Student: The target is bacterial desulfoferrodoxin: MADVKFWRCNHCGNLFYTIVDGGVTPQCCGEPMELLVADSVDAATEKHVPSIAWDGNHIEVNVGSVDHPMTPEHLIEWVALVADNGDVTIKHLTPEDAPHVRFCGKNLEHGTVYAYCNLHGLWKAEVSK
The starting minibinder is: RRIEIELSKDFRIILTVIPDEDDEDDYKVVVEVIYKDNSKTYTFKKAPIFISIPGRDEAYLVTLVKDPKTGEYKTYTYRIDKEDGLIKKQ

Predicted complex (target, then binder):
Amino acid sequence: MADVKFWRCNHCGNLFYTIVDGGVTPQCCGEPMELLVADSVDAATEKHVPSIAWDGNHIEVNVGSVDHPMTPEHLIEWVALVADNGDVTIKHLTPEDAPHVRFCGKNLEHGTVYAYCNLHGLWKAEVSK
Amino acid sequence: RRIEIELSKDFRIILTVIPDEDDEDDYKVVVEVIYKDNSKTYTFKKAPIFISIPGRDEAYLVTLVKDPKTGEYKTYTYRIDKEDGLIKKQ
């Protein structure tokens, strides 16, 4: 199973996505970045765990089964689909968006959907055709 | 392996990792910066690559180049610009 890595600067909140991994920890604000671990924060699962439904060959994702807040101070900043074959699609959201995204699932067999909350960290759910 | 990042509506970056057919340890990365009807394309040789999103309208491609003599990495940063594509930030 291919795992993409997401990194966060605890000082400024900057996020790095590892695209090609060379085994190097990225730096920000003069310090090593923190590798984000999904489902590591004790918070409301019904608002953070991605809720996934198929619509034909498309994947409808709501974060979560109860909509997460979307304000400038507290939001889902992005949602990612990471397919087992290594393909990745990441969609960024703003406070003007609902916490809902749609992915193309035409060639997907298995994968993982990640959702990132700026206050409550990284969350995931598996998706299979 | 294809990575697509939708930074906002109409603004995307697509990274395609293409393995070398003769050397299984080698690859190139084709980067497409797409804004509305315009696209710009760049090719990078084998190297670690990160995408950094520090704020709403800022995005960067960061690559590390290893000095073959010392083994140390040097960082190169490119701003991802809607109009101009990748702009080397040095």

Tutor: The structures and binding effects here are all model predictions, so experiments might show something different.

Student: Does E6Q+V62I in the binder compromise recognition of the target?

Tutor: No, predicted recognition is unaffected, so the starting design remains the incumbent. Binder position 6 pairs with target I90 and H92 through backbone hydrogen bonds, which glutamine makes just as glutamate does. At binder position 62, either branched side chain rests against target F16.

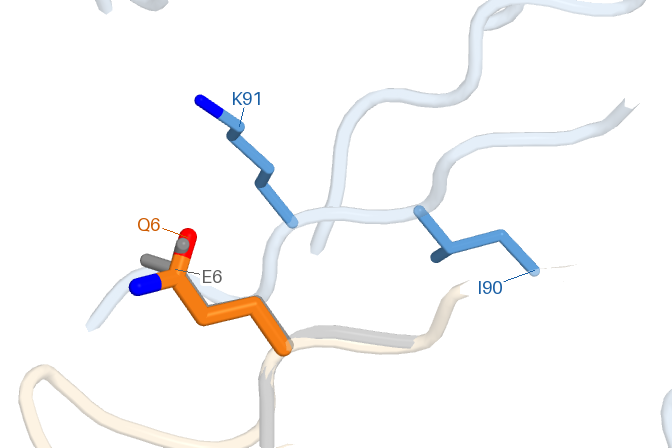
E6Q beside target I90 and K91, with the old side chain gray, the new one orange and target residues blue. Here and below, any dashes link polar atoms that lie close in one sampled model; the text counts only contacts that most of the models share.

Student: Does binding get worse or better with the I49V+I53L variant?

Tutor: Most likely neither, the predictions say, and the incumbent stays. The shorter V49 keeps its backbone bonds to target I19 and V20 but stops packing against them. Binder L53 trades contact with target Y17 for target L15. Both mutations could be harmless, or their effects could cancel.

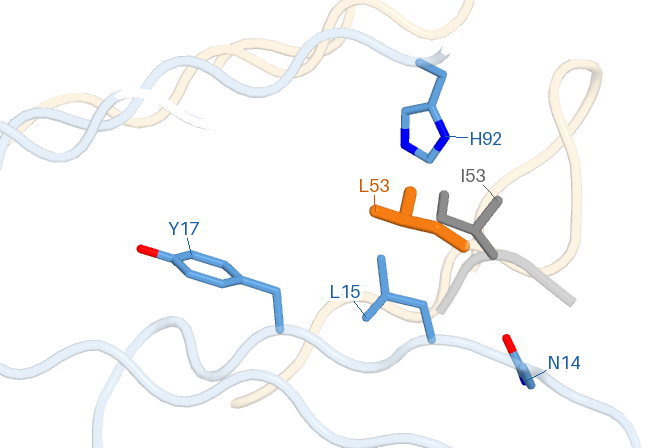
I53L with target N14, L15, Y17 and H92.

Student: How would binding shift if the binder took on A47T?

Tutor: It is not expected to shift, so A47 stays. Either loop residue only grazes target V20, which probably leaves threonine's extra bulk and hydroxyl with little to do.

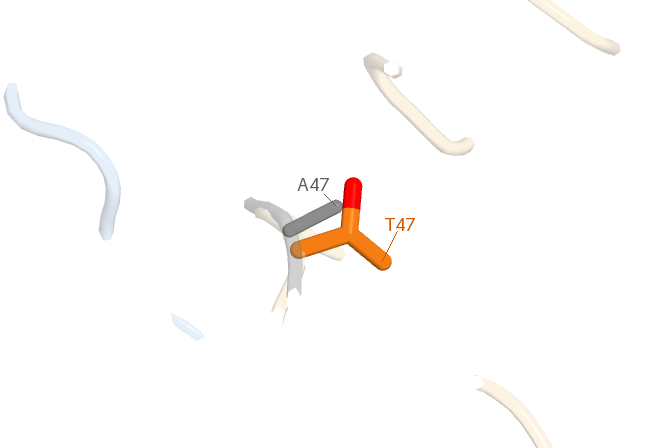
A47T, with no target residue near enough to draw.

Student: Does L15F+I53L tend to improve or spoil binding?

Tutor: It tends to improve predicted binding, and this variant becomes the incumbent. Binder F15 meets target I19 as leucine does, but offers a broader hydrophobic face. Binder L53 keeps its contacts with target L15, Y17 and H92 and adds a hydrogen bond from its backbone to target N14. Since the mutations arrive together, neither can claim the gain alone.

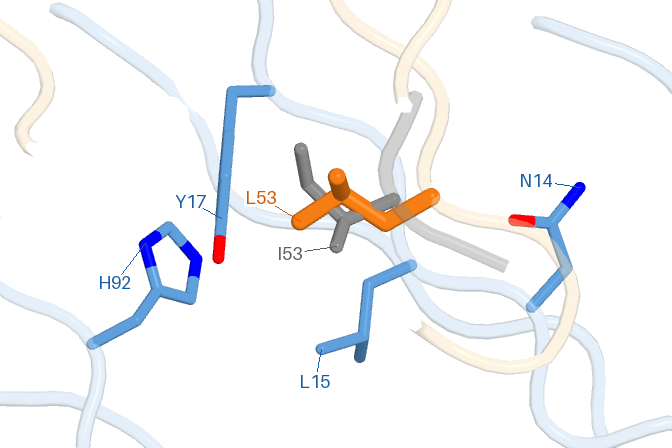
I53L among target N14, L15, Y17 and H92.

Student: Does L7Y compromise recognition?

Tutor: No, modelled recognition improves, and L7Y joins the incumbent. Binder L7 hardly reaches target H92, whereas Y7 forms a hydrogen bond to it. That bond uses tyrosine's backbone, so the ring may help indirectly, by settling this part of the first strand against the target.

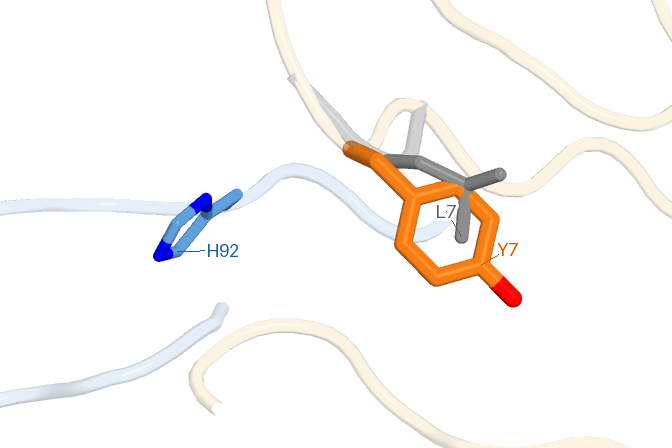
L7Y next to target H92.

Student: Is binding worse or better with P48L+P54S?

Tutor: Most likely neither, by the predictions, so both prolines stay. Binder position 48 touches target G22 and V24 either way. S54 gives up proline's packing against target W78 and H92 for a hydrogen bond to the backbone of target L15, perhaps an even trade. Binder R56 also loses its bond to target G13.

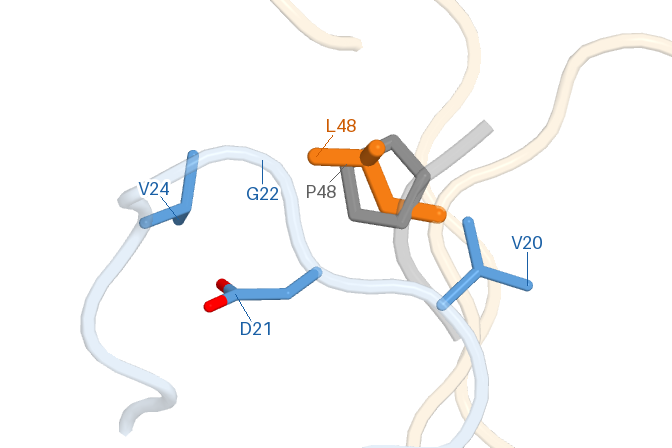
P48L with target V20, D21, G22 and V24.

Student: How would binding shift with I49V+P54S?

Tutor: It would likely weaken, according to the model, and the incumbent holds. S54 makes the same trade as before, while binder V49 still touches target I19 but loses its packing against V20. Because P54S is tolerated alongside P48L, suspicion falls on valine's missing methyl group, though this variant does not isolate it.

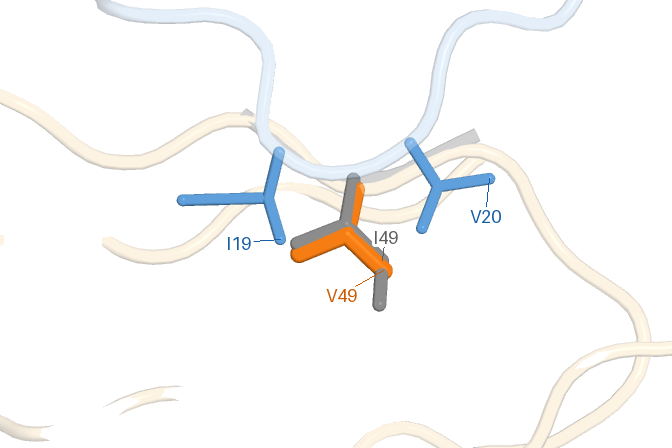
I49V beside target I19 and V20.

Student: Does F15K+P54H tend to improve or spoil binding?

Tutor: It seems to do neither in the predictions and is not kept. Binder K15 still lies against target I19 and adds a hydrogen bond to its backbone, so lysine's long carbon chain may stand in for the ring. H54 replaces packing against target W78 and H92 with a hydrogen bond to target E77. Elsewhere, binder R1 loses its bond to I19, and binder V29 takes over from Y27 against target V20.

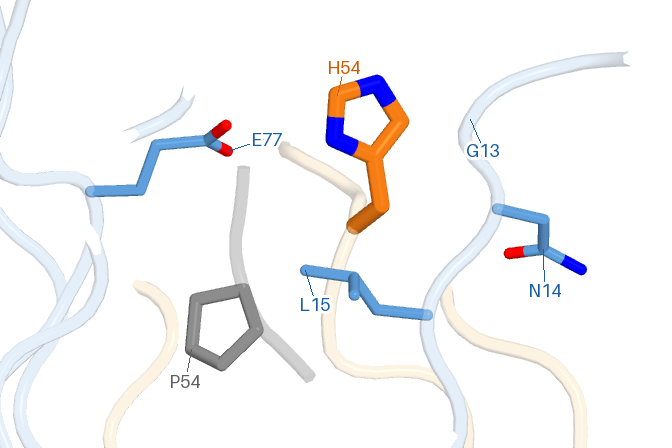
P54H near target G13, N14, L15 and E77, with the old binder laid onto the new pose.

Student: Does Y27V compromise recognition?

Tutor: Yes, predicted recognition is severely compromised, so Y27 stays. Both residues, on the binder's third strand, touch target V20, so the contacts do not explain a loss this large. Tyrosine may fill space or support the binder's fold in a way that the much smaller valine cannot.

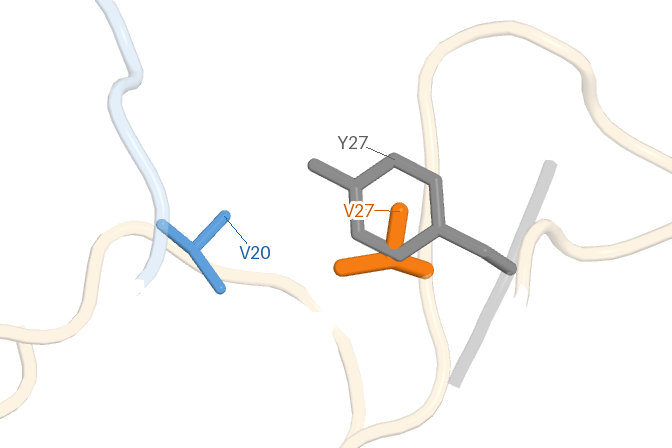
Y27V next to target V20.

Student: Does binding get worse or better with I3T+F11W?

Tutor: Neither is expected, and the incumbent is unchanged. Binder T3 reaches the same target residues as isoleucine, Y17, I19 and V88, perhaps because it branches in the same way. Binder position 11 makes no lasting contact with the target whichever ring it carries.

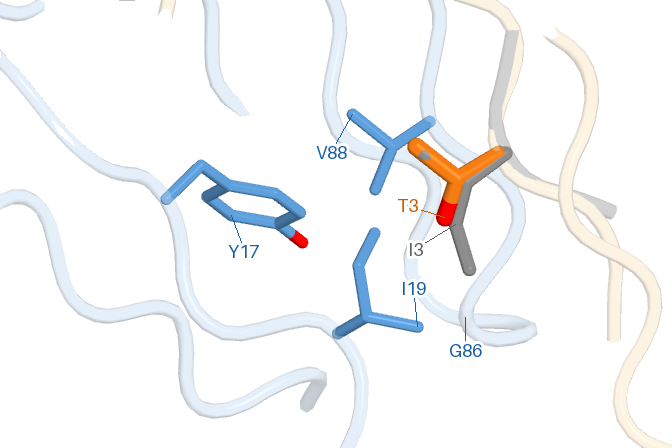
I3T among target Y17, I19, G86 and V88.

Student: How would binding shift if the binder took on P48L alone?

Tutor: Computed binding would probably not shift, so proline remains. Leucine meets the same target loop residues, G22 and V24, suggesting that this spot accepts either nonpolar side chain without rewarding the larger one.

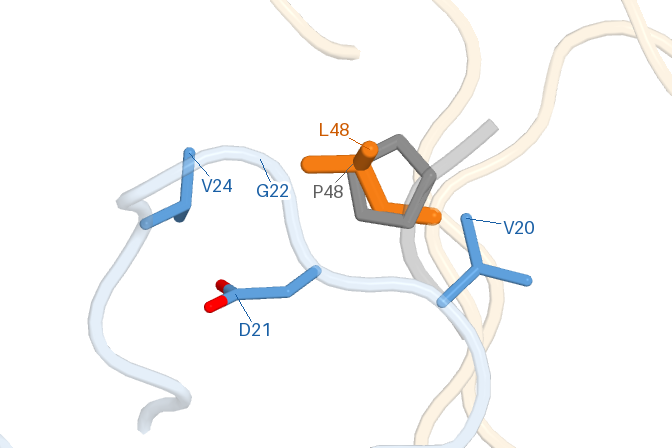
P48L near target V20, D21, G22 and V24.

Student: Does E4Y+I49V tend to improve or spoil binding?

Tutor: It tends to spoil predicted binding, and neither mutation is kept. Binder Y4 retains the backbone bonds to target V88 and I90 and adds contact with T89, while V49 again loses its packing against target V20. I49V is common to this setback and the one with P54S, making it the likelier cause. Its earlier neutral showing would fit if I53L offsets the cost.

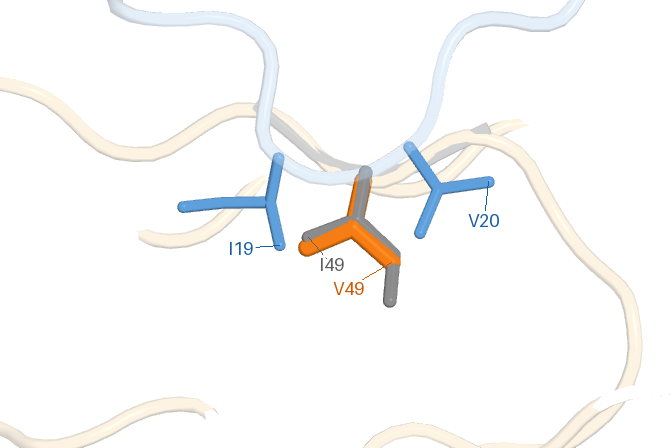
I49V with target I19 and V20.

Student: Does Y60F compromise recognition?

Tutor: No, recognition is unaffected in the model, and Y60 stays. Either ring on the binder's sixth strand leans against target F16, so the hydroxyl appears dispensable.

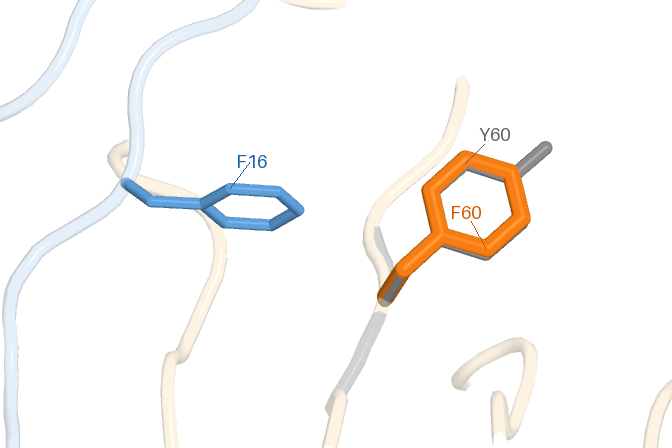
Y60F beside target F16.

Student: Is binding worse or better with the R2K+L53I variant?

Tutor: Worse, most likely, going by the predictions, so the incumbent stands. Binder position 2 bonds to target D87 and V88 through its backbone, and lysine preserves that. Binder L53 nestles among target F6, L15, F16, Y17, W78 and I90, whereas isoleucine loses touch with I90. Leucine branches farther from the backbone and may fit this hydrophobic patch better, though R2K could also contribute.

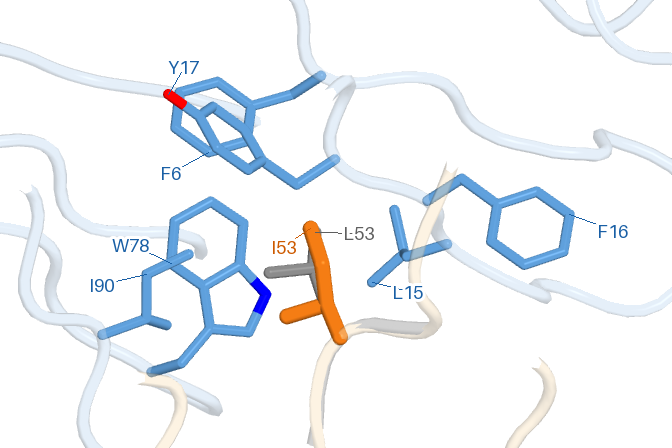
L53I among target F6, L15, F16, Y17, W78 and I90.

Student: How would binding shift with I3Y?

Tutor: It is predicted to weaken, so I3 stays. Tyrosine still contacts target Y17, I19 and V88, but binder R1 loses its hydrogen bond to the backbone of I19. That bond also disappears with F15K+P54H at no net cost, so it may not be the whole story. With threonine tolerated at position 3, crowding by the large ring is a plausible reason.

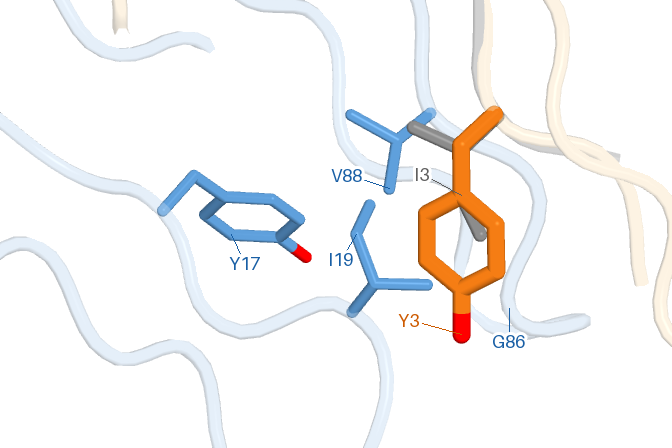
I3Y with target Y17, I19, G86 and V88.

Student: Does G55K+R56Q tend to improve or spoil binding?

Tutor: It tends to spoil modelled binding, and the incumbent remains. Binder R56 forms a salt bridge with target E77 and a hydrogen bond to the backbone of target G13, and glutamine loses both. K55 picks up both, where glycine only brushes target E77 and H92, so the contacts leave the decline unexplained. The loop may need glycine's flexibility or arginine's geometry.

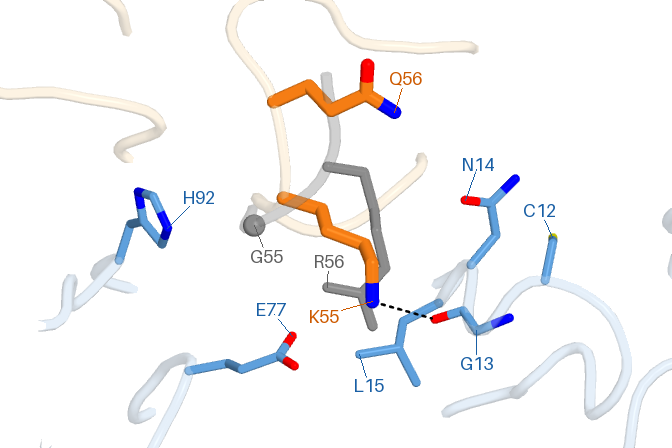
G55K+R56Q near target C12, G13, N14, L15, E77 and H92.

Student: Which design comes out best overall?

Tutor: The incumbent with L7Y+L15F+I53L, which is predicted to bind far better than the start and has a confidently modelled interface. Its sequence is: RRIEIEYSKDFRIIFTVIPDEDDEDDYKVVVEVIYKDNSKTYTFKKAPIFISLPGRDEAYLVTLVKDPKTGEYKTYTYRIDKEDGLIKKQ

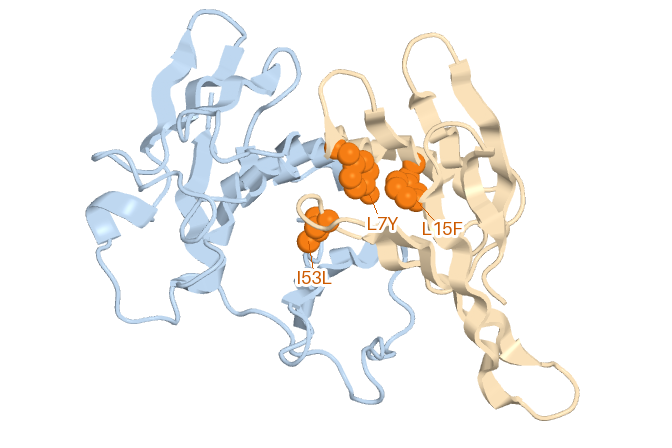
The whole final complex, with the target pale blue, the binder pale orange and the side chains of L7Y+L15F+I53L as orange spheres.

Student: What does this target want from a binder?

Tutor: The predictions favor backbone pairing along two target strands: binder positions 2, 4 and 6 with target V88, I90 and H92, and binder positions 49, 51 and 53 with target L15, Y17, I19 and V20. Hydrophobic side chains cover the surface alongside, with binder F50 over target F16 and its neighbors, and binder I51 against target Y17 and I19.

The clearest preferences in the binder are tyrosine over leucine at 7, tyrosine over valine at 27, and a compact branched residue at 3. Paired mutations suggest isoleucine at 49, leucine at 53, and G55 with R56 near target E77. Position 15 seems to accept phenylalanine or lysine against target I19, and positions 48, 54, 60 and 62 show some latitude.

The predictions argue against a bulky ring at 3, shortening I49, moving the loop's positive charge from 56 to 55 and, most strongly, shrinking Y27 to valine.